# A helical minibinder against a Streptomyces phosphopantetheine-binding protein

The target, a phosphopantetheine-binding protein from an unclassified Streptomyces, possibly a single domain of it: MSDEFDTAEFDCDSLIQLLREEFAVPADRLRRDATLEQVGLDSLALLEVVVVLQGRAGVHLEDEFFDIRPSDTLERAAETLKTALSASPVPAVRP

The starting binder, 89 residues long: SRVVRRIARQLRRLRRAARGPYAKLMVEILEQLLARIVRDGAAKLPRFRRTLPTIKNFVRKYVSESLHEGFEEAFDLFDELMDEVERAA

Predicted starting complex, target first:
Amino acid sequence: MSDEFDTAEFDCDSLIQLLREEFAVPADRLRRDATLEQVGLDSLALLEVVVVLQGRAGVHLEDEFFDIRPSDTLERAAETLKTALSASPVPAVRP
Amino acid sequence: SRVVRRIARQLRRLRRAARGPYAKLMVEILEQLLARIVRDGAAKLPRFRRTLPTIKNFVRKYVSESLHEGFEEAFDLFDELMDEVERAA
């Protein structure tokens, strides 16, 4: 089955789904206004999210990893990632 | 467990040598990775194996070259640990 990922459609709901499905985060922690700390994501978990998104989108997101803070809400983190996914005018280069 | 102790020792050396926020963050992430491998064992191993190359890229791109050999030693030990965990599963 082809893994279809639309970077233009990435949003907070996409991030929440990823955290629920791949990181087994309990749904009651996954509110848009919850901070990454409140969700329980450490630096490694955030890096793992970046790794998954890089693989699905075929882009490099390493610089954006350093812009995400533990005090950010899921909504803000998703906005940062969405912006990064959309800001690559050159075709993605696989790592 | 011998490989775990070797990793812990190498990470302590790197933490003492680390300067700047990038090197310190990479040590922190590797400390968290060690704890996760010990906690989760083989169940999450494919995820950890996929994550390690990205950590290597961060170190290469953002961390002082003077620390690269020390991080590469740590990466080799993580590969050894993951192989050990896989064999024990």

The target site has a hydrophobic middle, formed by Leu44, Leu47, Val51, Phe65 and Phe66. Around it lie Phe23, Ser43 and the acidic Glu22, Asp42, Glu48, Glu62 and Asp63. The binder meets this surface with helices 2 and 3.

All structures and binding effects described here are computed, not measured. Each variant is compared with the baseline, the best design so far, and replacements are carried forward only where stated. Replacements are always in the binder; partner residues are marked as the target's.

## Around target Ser43, Glu48 and Asp63

What does Glu28Ala do in helix 2? Predicted affinity stays about the same. Glu28 hydrogen-bonds to target Ser43, whereas alanine makes no lasting contact. That bond appears dispensable, perhaps because water can satisfy both partners.

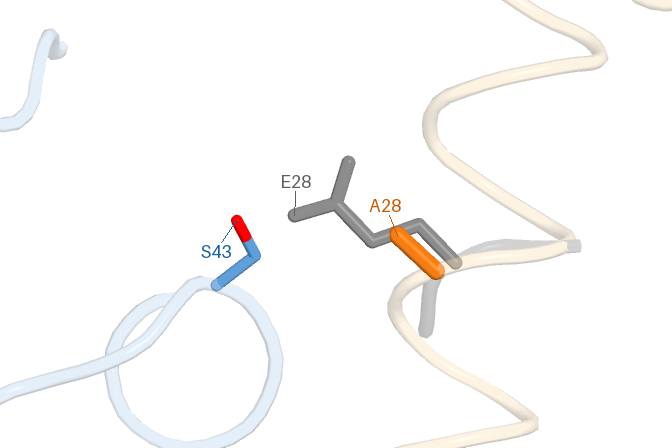
Glu28Ala beside target Ser43, with the old side chain gray, the new one orange and target residues blue, as in all the close-ups. In every panel, a dashed line is a polar contact in that particular model; a bond that most other predictions lack is treated as absent in the text.

How does Tyr62Phe fare in helix 3? Binding is predicted to hold steady. The ring still rests on target Phe66, but without its hydroxyl it cannot hydrogen-bond to target Asp63. Binder Ile29 also loses touch with target Leu47. Neither loss seems costly in this setting.

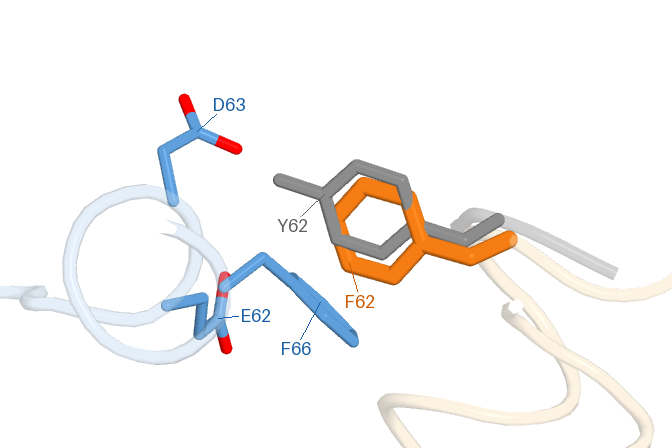
Tyr62Phe with target Glu62, Asp63 and Phe66.

What follows from Ile29Lys in helix 2? Predicted affinity falls sharply. Ile29 sits against target Ser43, Leu44, Leu47 and Phe65, and with lysine the complex has no reliable modelled arrangement. Burying a charge among these mostly nonpolar neighbours is probably too expensive, even on an acidic target.

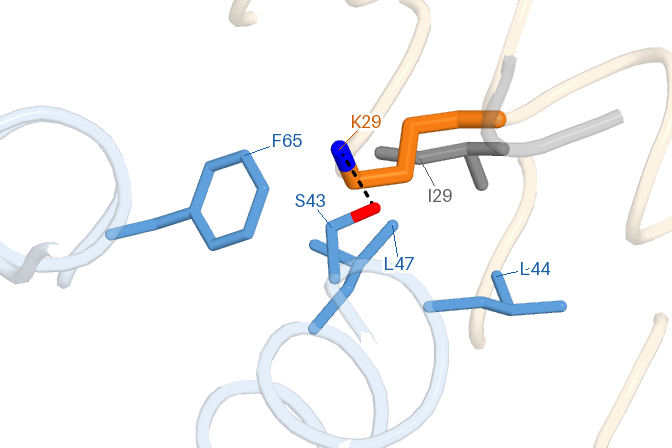
Ile29Lys with target Ser43, Leu44, Leu47 and Phe65.

What do Arg47Lys, Ile55Val and Asn57Thr do together in helix 3? They leave predicted affinity about level. Lys47 stays against target Phe23 and Glu48, giving up arginine's hydrogen bond to the target Glu22 backbone and forming a salt bridge with target Glu48. The shorter Val55 only grazes target Leu47, while Thr57 makes closer contact with target Glu62. Gains and losses may cancel.

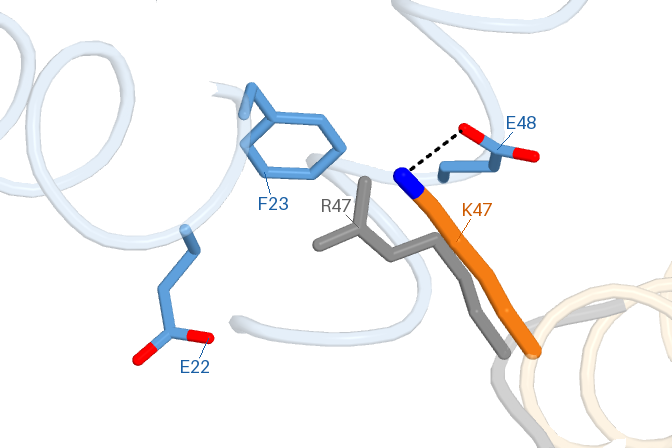
Arg47Lys with target Glu22, Phe23 and Glu48.

What is the effect of Tyr62Gln? It is predicted to boost binding, and this variant becomes the baseline. Glutamine stays against target Phe66 but lacks tyrosine's hydrogen bond to target Asp63. These contacts do not account for the gain.

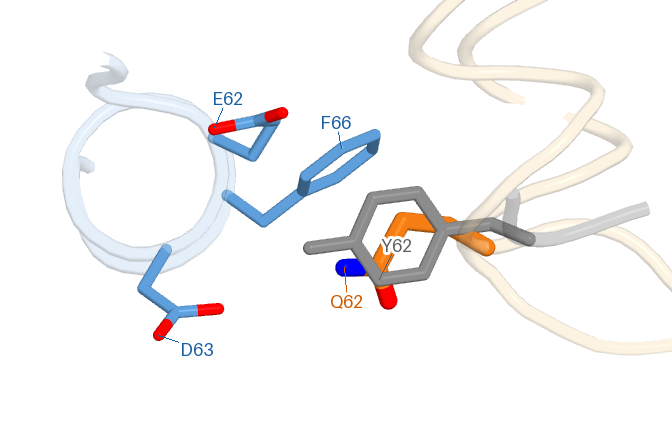
Tyr62Gln with target Glu62, Asp63 and Phe66.

## The patch from target Val51 to Phe66

How do Leu25Arg, Ile29Leu and Phe48Leu fare together? Predicted affinity falls steeply. In helix 2, Arg25 still lies on target Phe65 and Phe66 and adds a hydrogen bond to target Ser43, while binder Glu28 loses its own. Leu29 no longer reaches target Leu47. In helix 3, Leu48 loses a faint contact with target Glu48. Binder Arg36 gains a salt bridge to target Asp42, but charge on the aromatic patch or a poorer fit at position 29 could outweigh it.

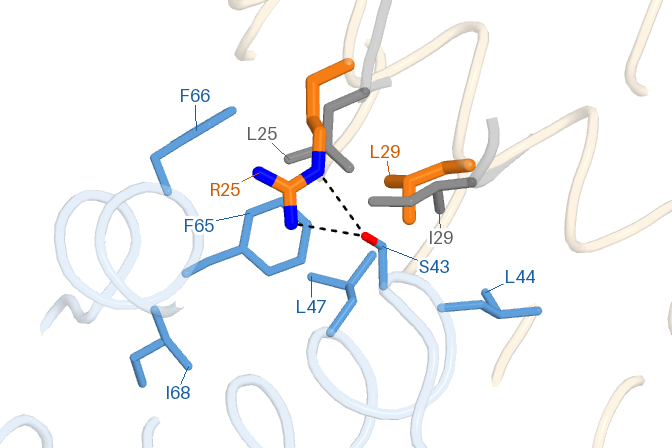
Ile29Leu and Leu25Arg with target Ser43, Leu44, Leu47, Phe65, Phe66 and Ile68.

What happens with Arg50Ala in helix 3? This replacement is predicted to diminish binding. Both side chains merely brush target Val51, and the bond from binder Glu28 to target Ser43 disappears. The contacts explain little, although arginine may contribute longer-range attraction to the acidic target.

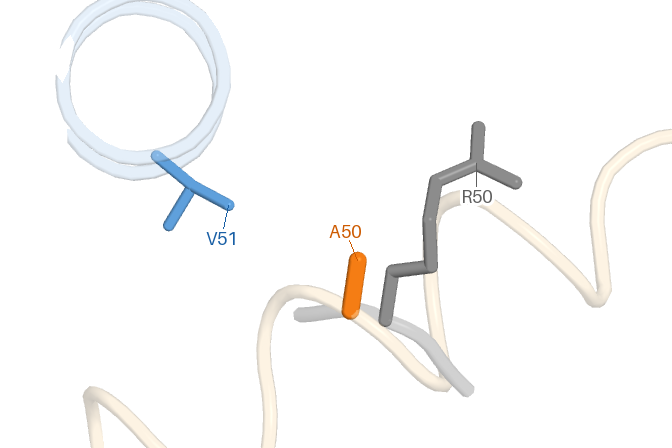
Arg50Ala beside target Val51.

And Phe58Leu, further along helix 3? Predicted affinity hardly moves. Leucine keeps contact with target Glu62 and Phe66 but loses target Leu47 and Phe65. Binder Thr54 shifts from target Leu47 toward target Gln54 and Glu62, and binder Lys61 gains a salt bridge with target Asp63. A smaller hydrophobic residue seems acceptable here.

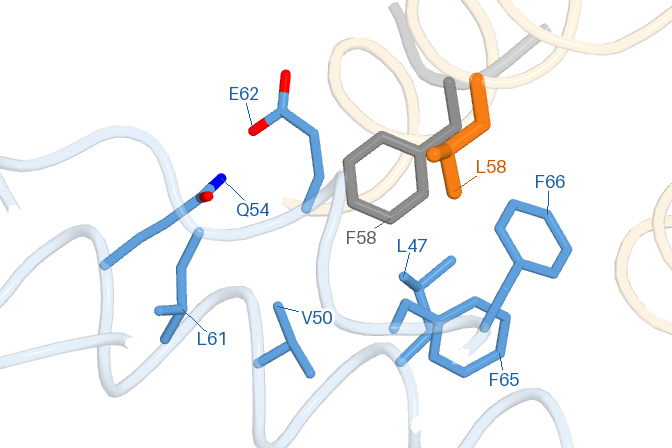
Phe58Leu with target Leu47, Val50, Gln54, Leu61, Glu62, Phe65 and Phe66.

What if Phe58Leu comes with Leu52Phe and Thr54Ala, also in helix 3? Predicted affinity rises, and all three enter the baseline. Leu58 now reaches target Leu47, Phe65 and Phe66. Ala54 touches target Glu62, where threonine touched target Leu47 and Val51, and position 52 stays out of the interface. Binder Thr51 adds contact with target Glu48, and binder Lys61 switches its salt bridge from target Glu62 to Asp63. The smaller side chains may let the helix settle better, but no single replacement can be credited.

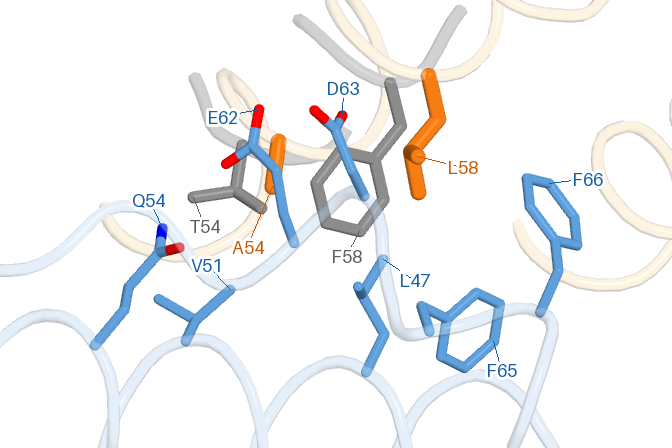
Phe58Leu and Thr54Ala with target Leu47, Val51, Gln54, Glu62, Asp63, Phe65 and Phe66.

## Target Leu44 and the neighbouring hydrophobic surface

How does helix 2 respond to Ile29Tyr, Gln32Lys and Arg36Trp? Binding is predicted to diminish greatly, and no dependable bound structure emerges. All three original residues touch target Leu44. Gln32 also hydrogen-bonds to the backbone of target Ser43 and Leu44, and Arg36 pairs with target Asp42 and Glu48. Added bulk and lost polar partners are both plausible causes.

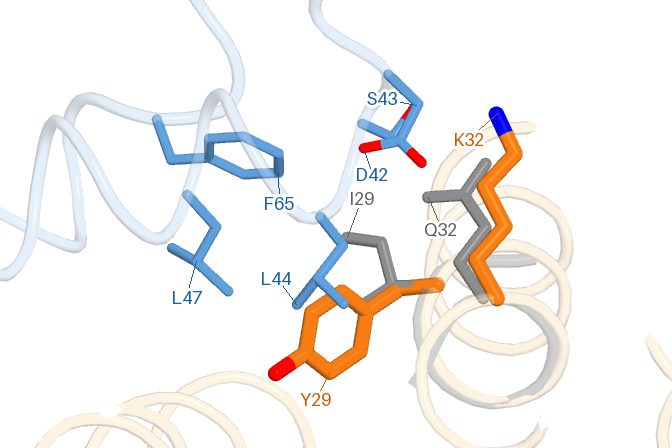
Ile29Tyr and Gln32Lys, laid onto the earlier design's pose, with target Asp42, Ser43, Leu44, Leu47 and Phe65.

What comes of Leu25Pro, Leu33Trp and Leu58Phe? Predicted affinity falls a long way, with the binder's placement left uncertain. In the baseline, Leu25 covers target Phe65 and Phe66, Leu33 meets target Leu44, and Leu58 spans target Leu47, Phe65 and Phe66. Proline may distort helix 2, and tryptophan may crowd its neighbours. Phe58 is a less obvious suspect, since earlier baselines accommodate it.

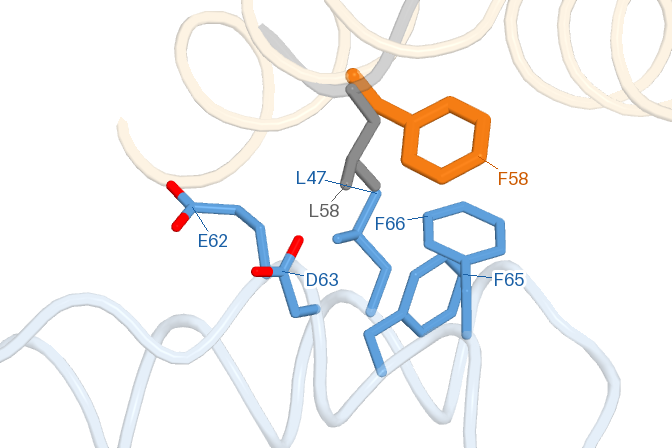
Leu58Phe with target Leu47, Glu62, Asp63, Phe65 and Phe66.

What about Leu25Met, Gln32Val and Thr51Asn? Together they are predicted to diminish binding severely. Met25 keeps leucine's partners. Val32 still touches target Leu44, but its side chain cannot hydrogen-bond to the target backbone. Asn51 bonds to target Glu48 and leaves target Leu47. Binder Ala54 and Asn57 also lose target Glu62, and Glu28 loses target Ser43. The missing backbone bonds are a reasonable, though unisolated, explanation.

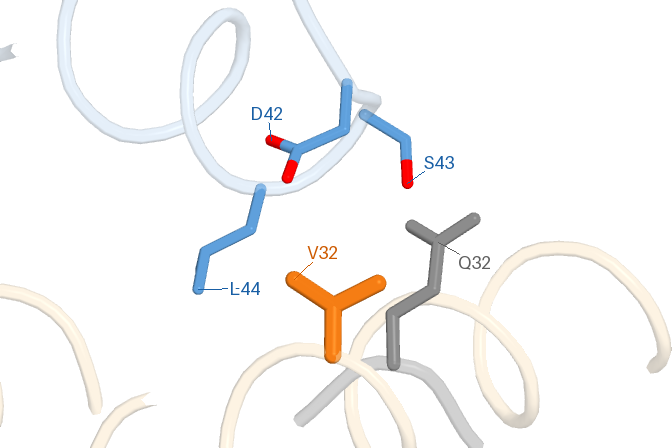
Gln32Val with target Asp42, Ser43 and Leu44.

Where do Glu28Asp, Leu33Phe and Leu58Asn lead? Predicted affinity falls far below the baseline. The shorter Asp28 misses target Ser43, and Phe33 stays on target Leu44. Asn58 holds on to target Phe66 but loses target Leu47 and Phe65, while binder Met26, Thr51 and Ala54 also shed contacts. Since Glu28Ala is tolerated, suspicion falls more on the polar residue at 58 or the larger one at 33.

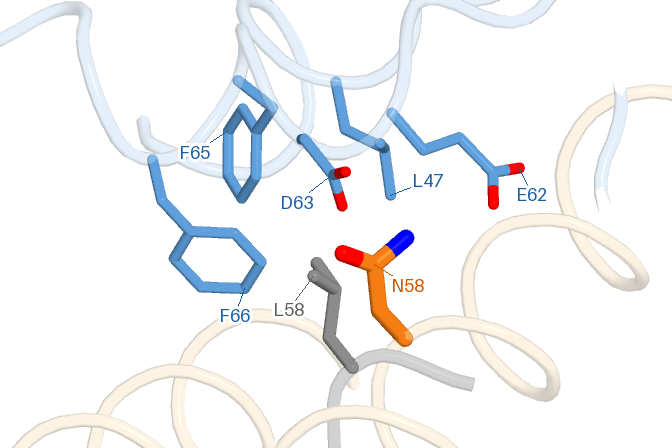
Leu58Asn with target Leu47, Glu62, Asp63, Phe65 and Phe66.

What do Leu25His, Ala54Lys and Asn57Leu produce? The result is a large fall in predicted affinity. His25 remains on target Phe65 and Phe66 and bonds to target Ser43, as binder Glu28 lets go. Lys54 stretches across target Leu47 and Val51, hydrogen-bonding to target Gln54 and the target Leu61 backbone. Leu57 loses asparagine's bond to target Glu62, and binder Lys61 moves from target Asp63 to Glu62. The new bonds may not repay the cost of placing polar groups against hydrophobic surface.

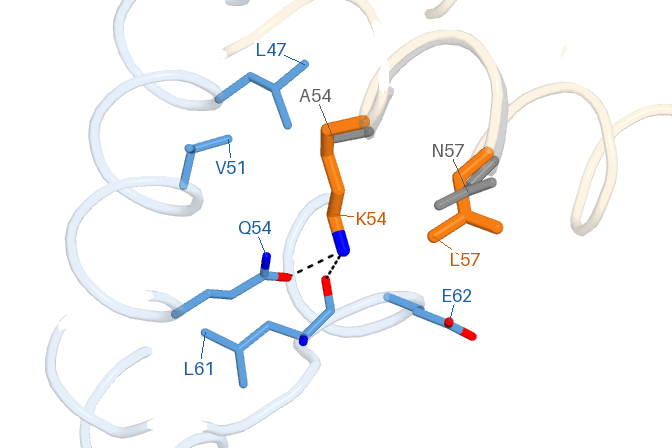
Ala54Lys and Asn57Leu with target Leu47, Val51, Gln54, Leu61 and Glu62.

## The acidic rim, the core and the periphery

What does Phe48Arg change in helix 3? Predicted affinity is essentially unaltered. Arginine turns a glancing contact with target Glu48 into a salt bridge, while binder Ile55 loses target Leu47. Binder Arg36 already pairs with that glutamate, so another positive charge may add little.

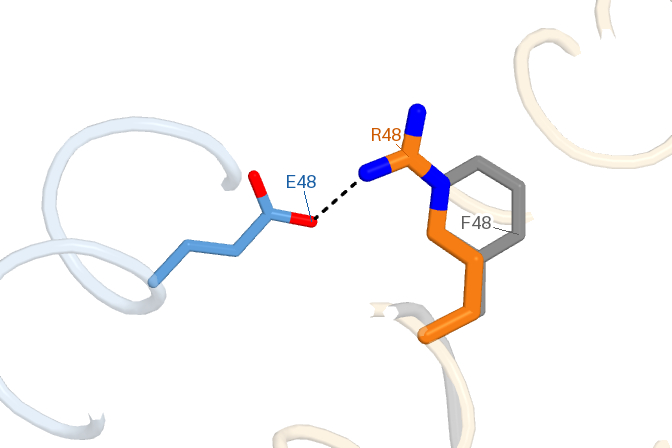
Phe48Arg beside target Glu48.

How do Glu28Gln, Arg36Glu and Leu58Met fare? Predicted affinity falls heavily. Gln28 only skims target Ser43, while Met58 keeps leucine's partners and adds target Glu62. Glu36 forfeits the salt bridges to target Asp42 and Glu48 and puts negative charge near that aspartate. Binder Gln32 trades its backbone bonds for one to target Asp42, and Ile29 slides from target Leu44 to Leu47. Charge reversal is the likeliest cause, though it is not tested alone.

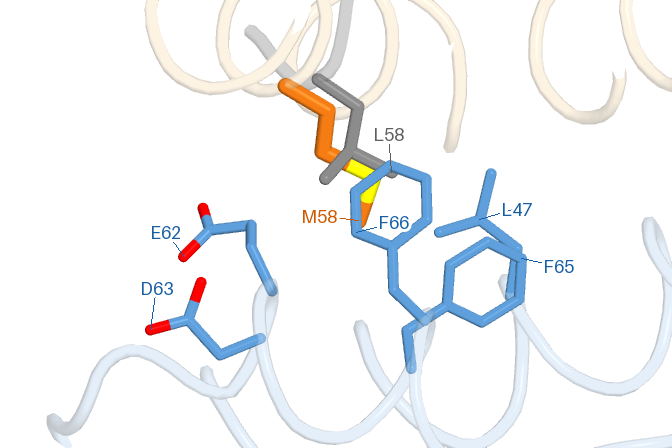
Leu58Met with target Leu47, Glu62, Asp63, Phe65 and Phe66.

What does Ile29Tyr do by itself? It is predicted to diminish binding drastically, leaving no trustworthy docked structure. The space that isoleucine fills against target Ser43, Leu44 and Phe65 probably cannot take a large ring with a polar tip. This replacement could suffice to explain the earlier result with Gln32Lys and Arg36Trp.

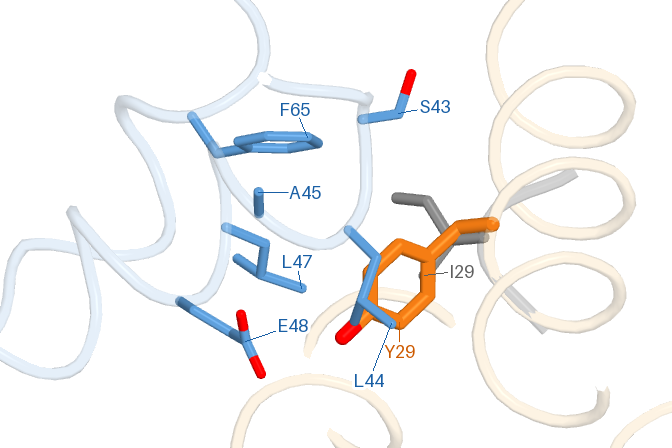
Ile29Tyr, laid onto the earlier design's pose, with target Ser43, Leu44, Ala45, Leu47, Glu48 and Phe65.

What is the effect of Glu69Pro in helix 4? Predicted affinity remains much as it is. Neither residue makes sustained contact with the target. Proline often disrupts helices, but any disturbance here seems to spare the interface.

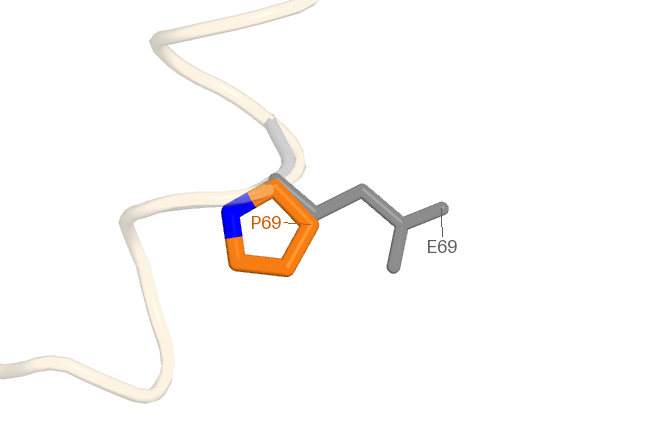
Glu69Pro, with no target residue close enough to be drawn.

How does Gln62Tyr fare on this baseline? Predicted affinity rises, and the replacement is kept. Tyrosine retains the contact with target Phe66 and also leans on target Asp63 and hydrogen-bonds to it. The opposite swap is favored earlier, so the preference seems to depend on context, possibly on the replacements since made in helix 3.

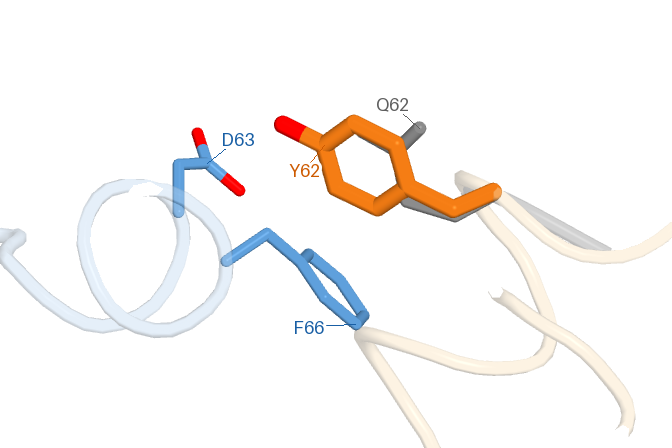
Gln62Tyr with target Asp63 and Phe66.

## The whole interface

This last variant is the best overall, with a confidently modelled interface and predicted affinity far above the start. It carries Leu52Phe, Thr54Ala and Phe58Leu, with position 62 back at tyrosine.

Its sequence: SRVVRRIARQLRRLRRAARGPYAKLMVEILEQLLARIVRDGAAKLPRFRRTFPAIKNLVRKYVSESLHEGFEEAFDLFDELMDEVERAA

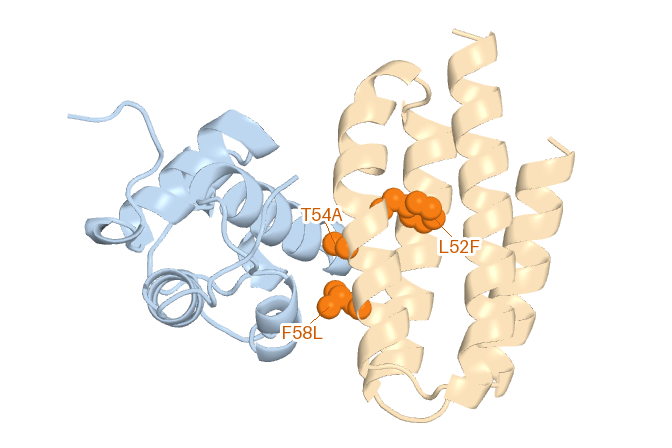
The final complex, with the target pale blue, the binder pale orange and side chains that differ from the start as orange spheres.

The predictions favor a close-fitting hydrophobic core. Binder Ile29 has the clearest support, as lysine and tyrosine each sharply diminish predicted binding. Binder Tyr22, Leu25, Met26 and Leu58 cover the target's Phe65 and Phe66 patch, Leu33 meets target Leu44, and Thr51 and Ile55 meet target Leu47. Position 58 accepts leucine or phenylalanine, with leucine favored alongside Phe52 and a small Ala54.

Around that core, the favored designs keep binder Gln32 bonded to the target backbone, Arg36 and Arg47 facing the acidic rim, and Arg50 in place. Binder Asn57 bonds to target Glu62, while Lys61 and, in this setting, Tyr62 engage target Asp63. Binder positions 28, 48 and 69 tolerate the single replacements tried.

The predictions argue against charge or a bulky ring at binder position 29. With less certainty, because these replacements come in combination, they also disfavor proline or polar residues at 25, large rings at 33, valine at 32, an acid at 36, lysine at 54 and a polar residue at 58.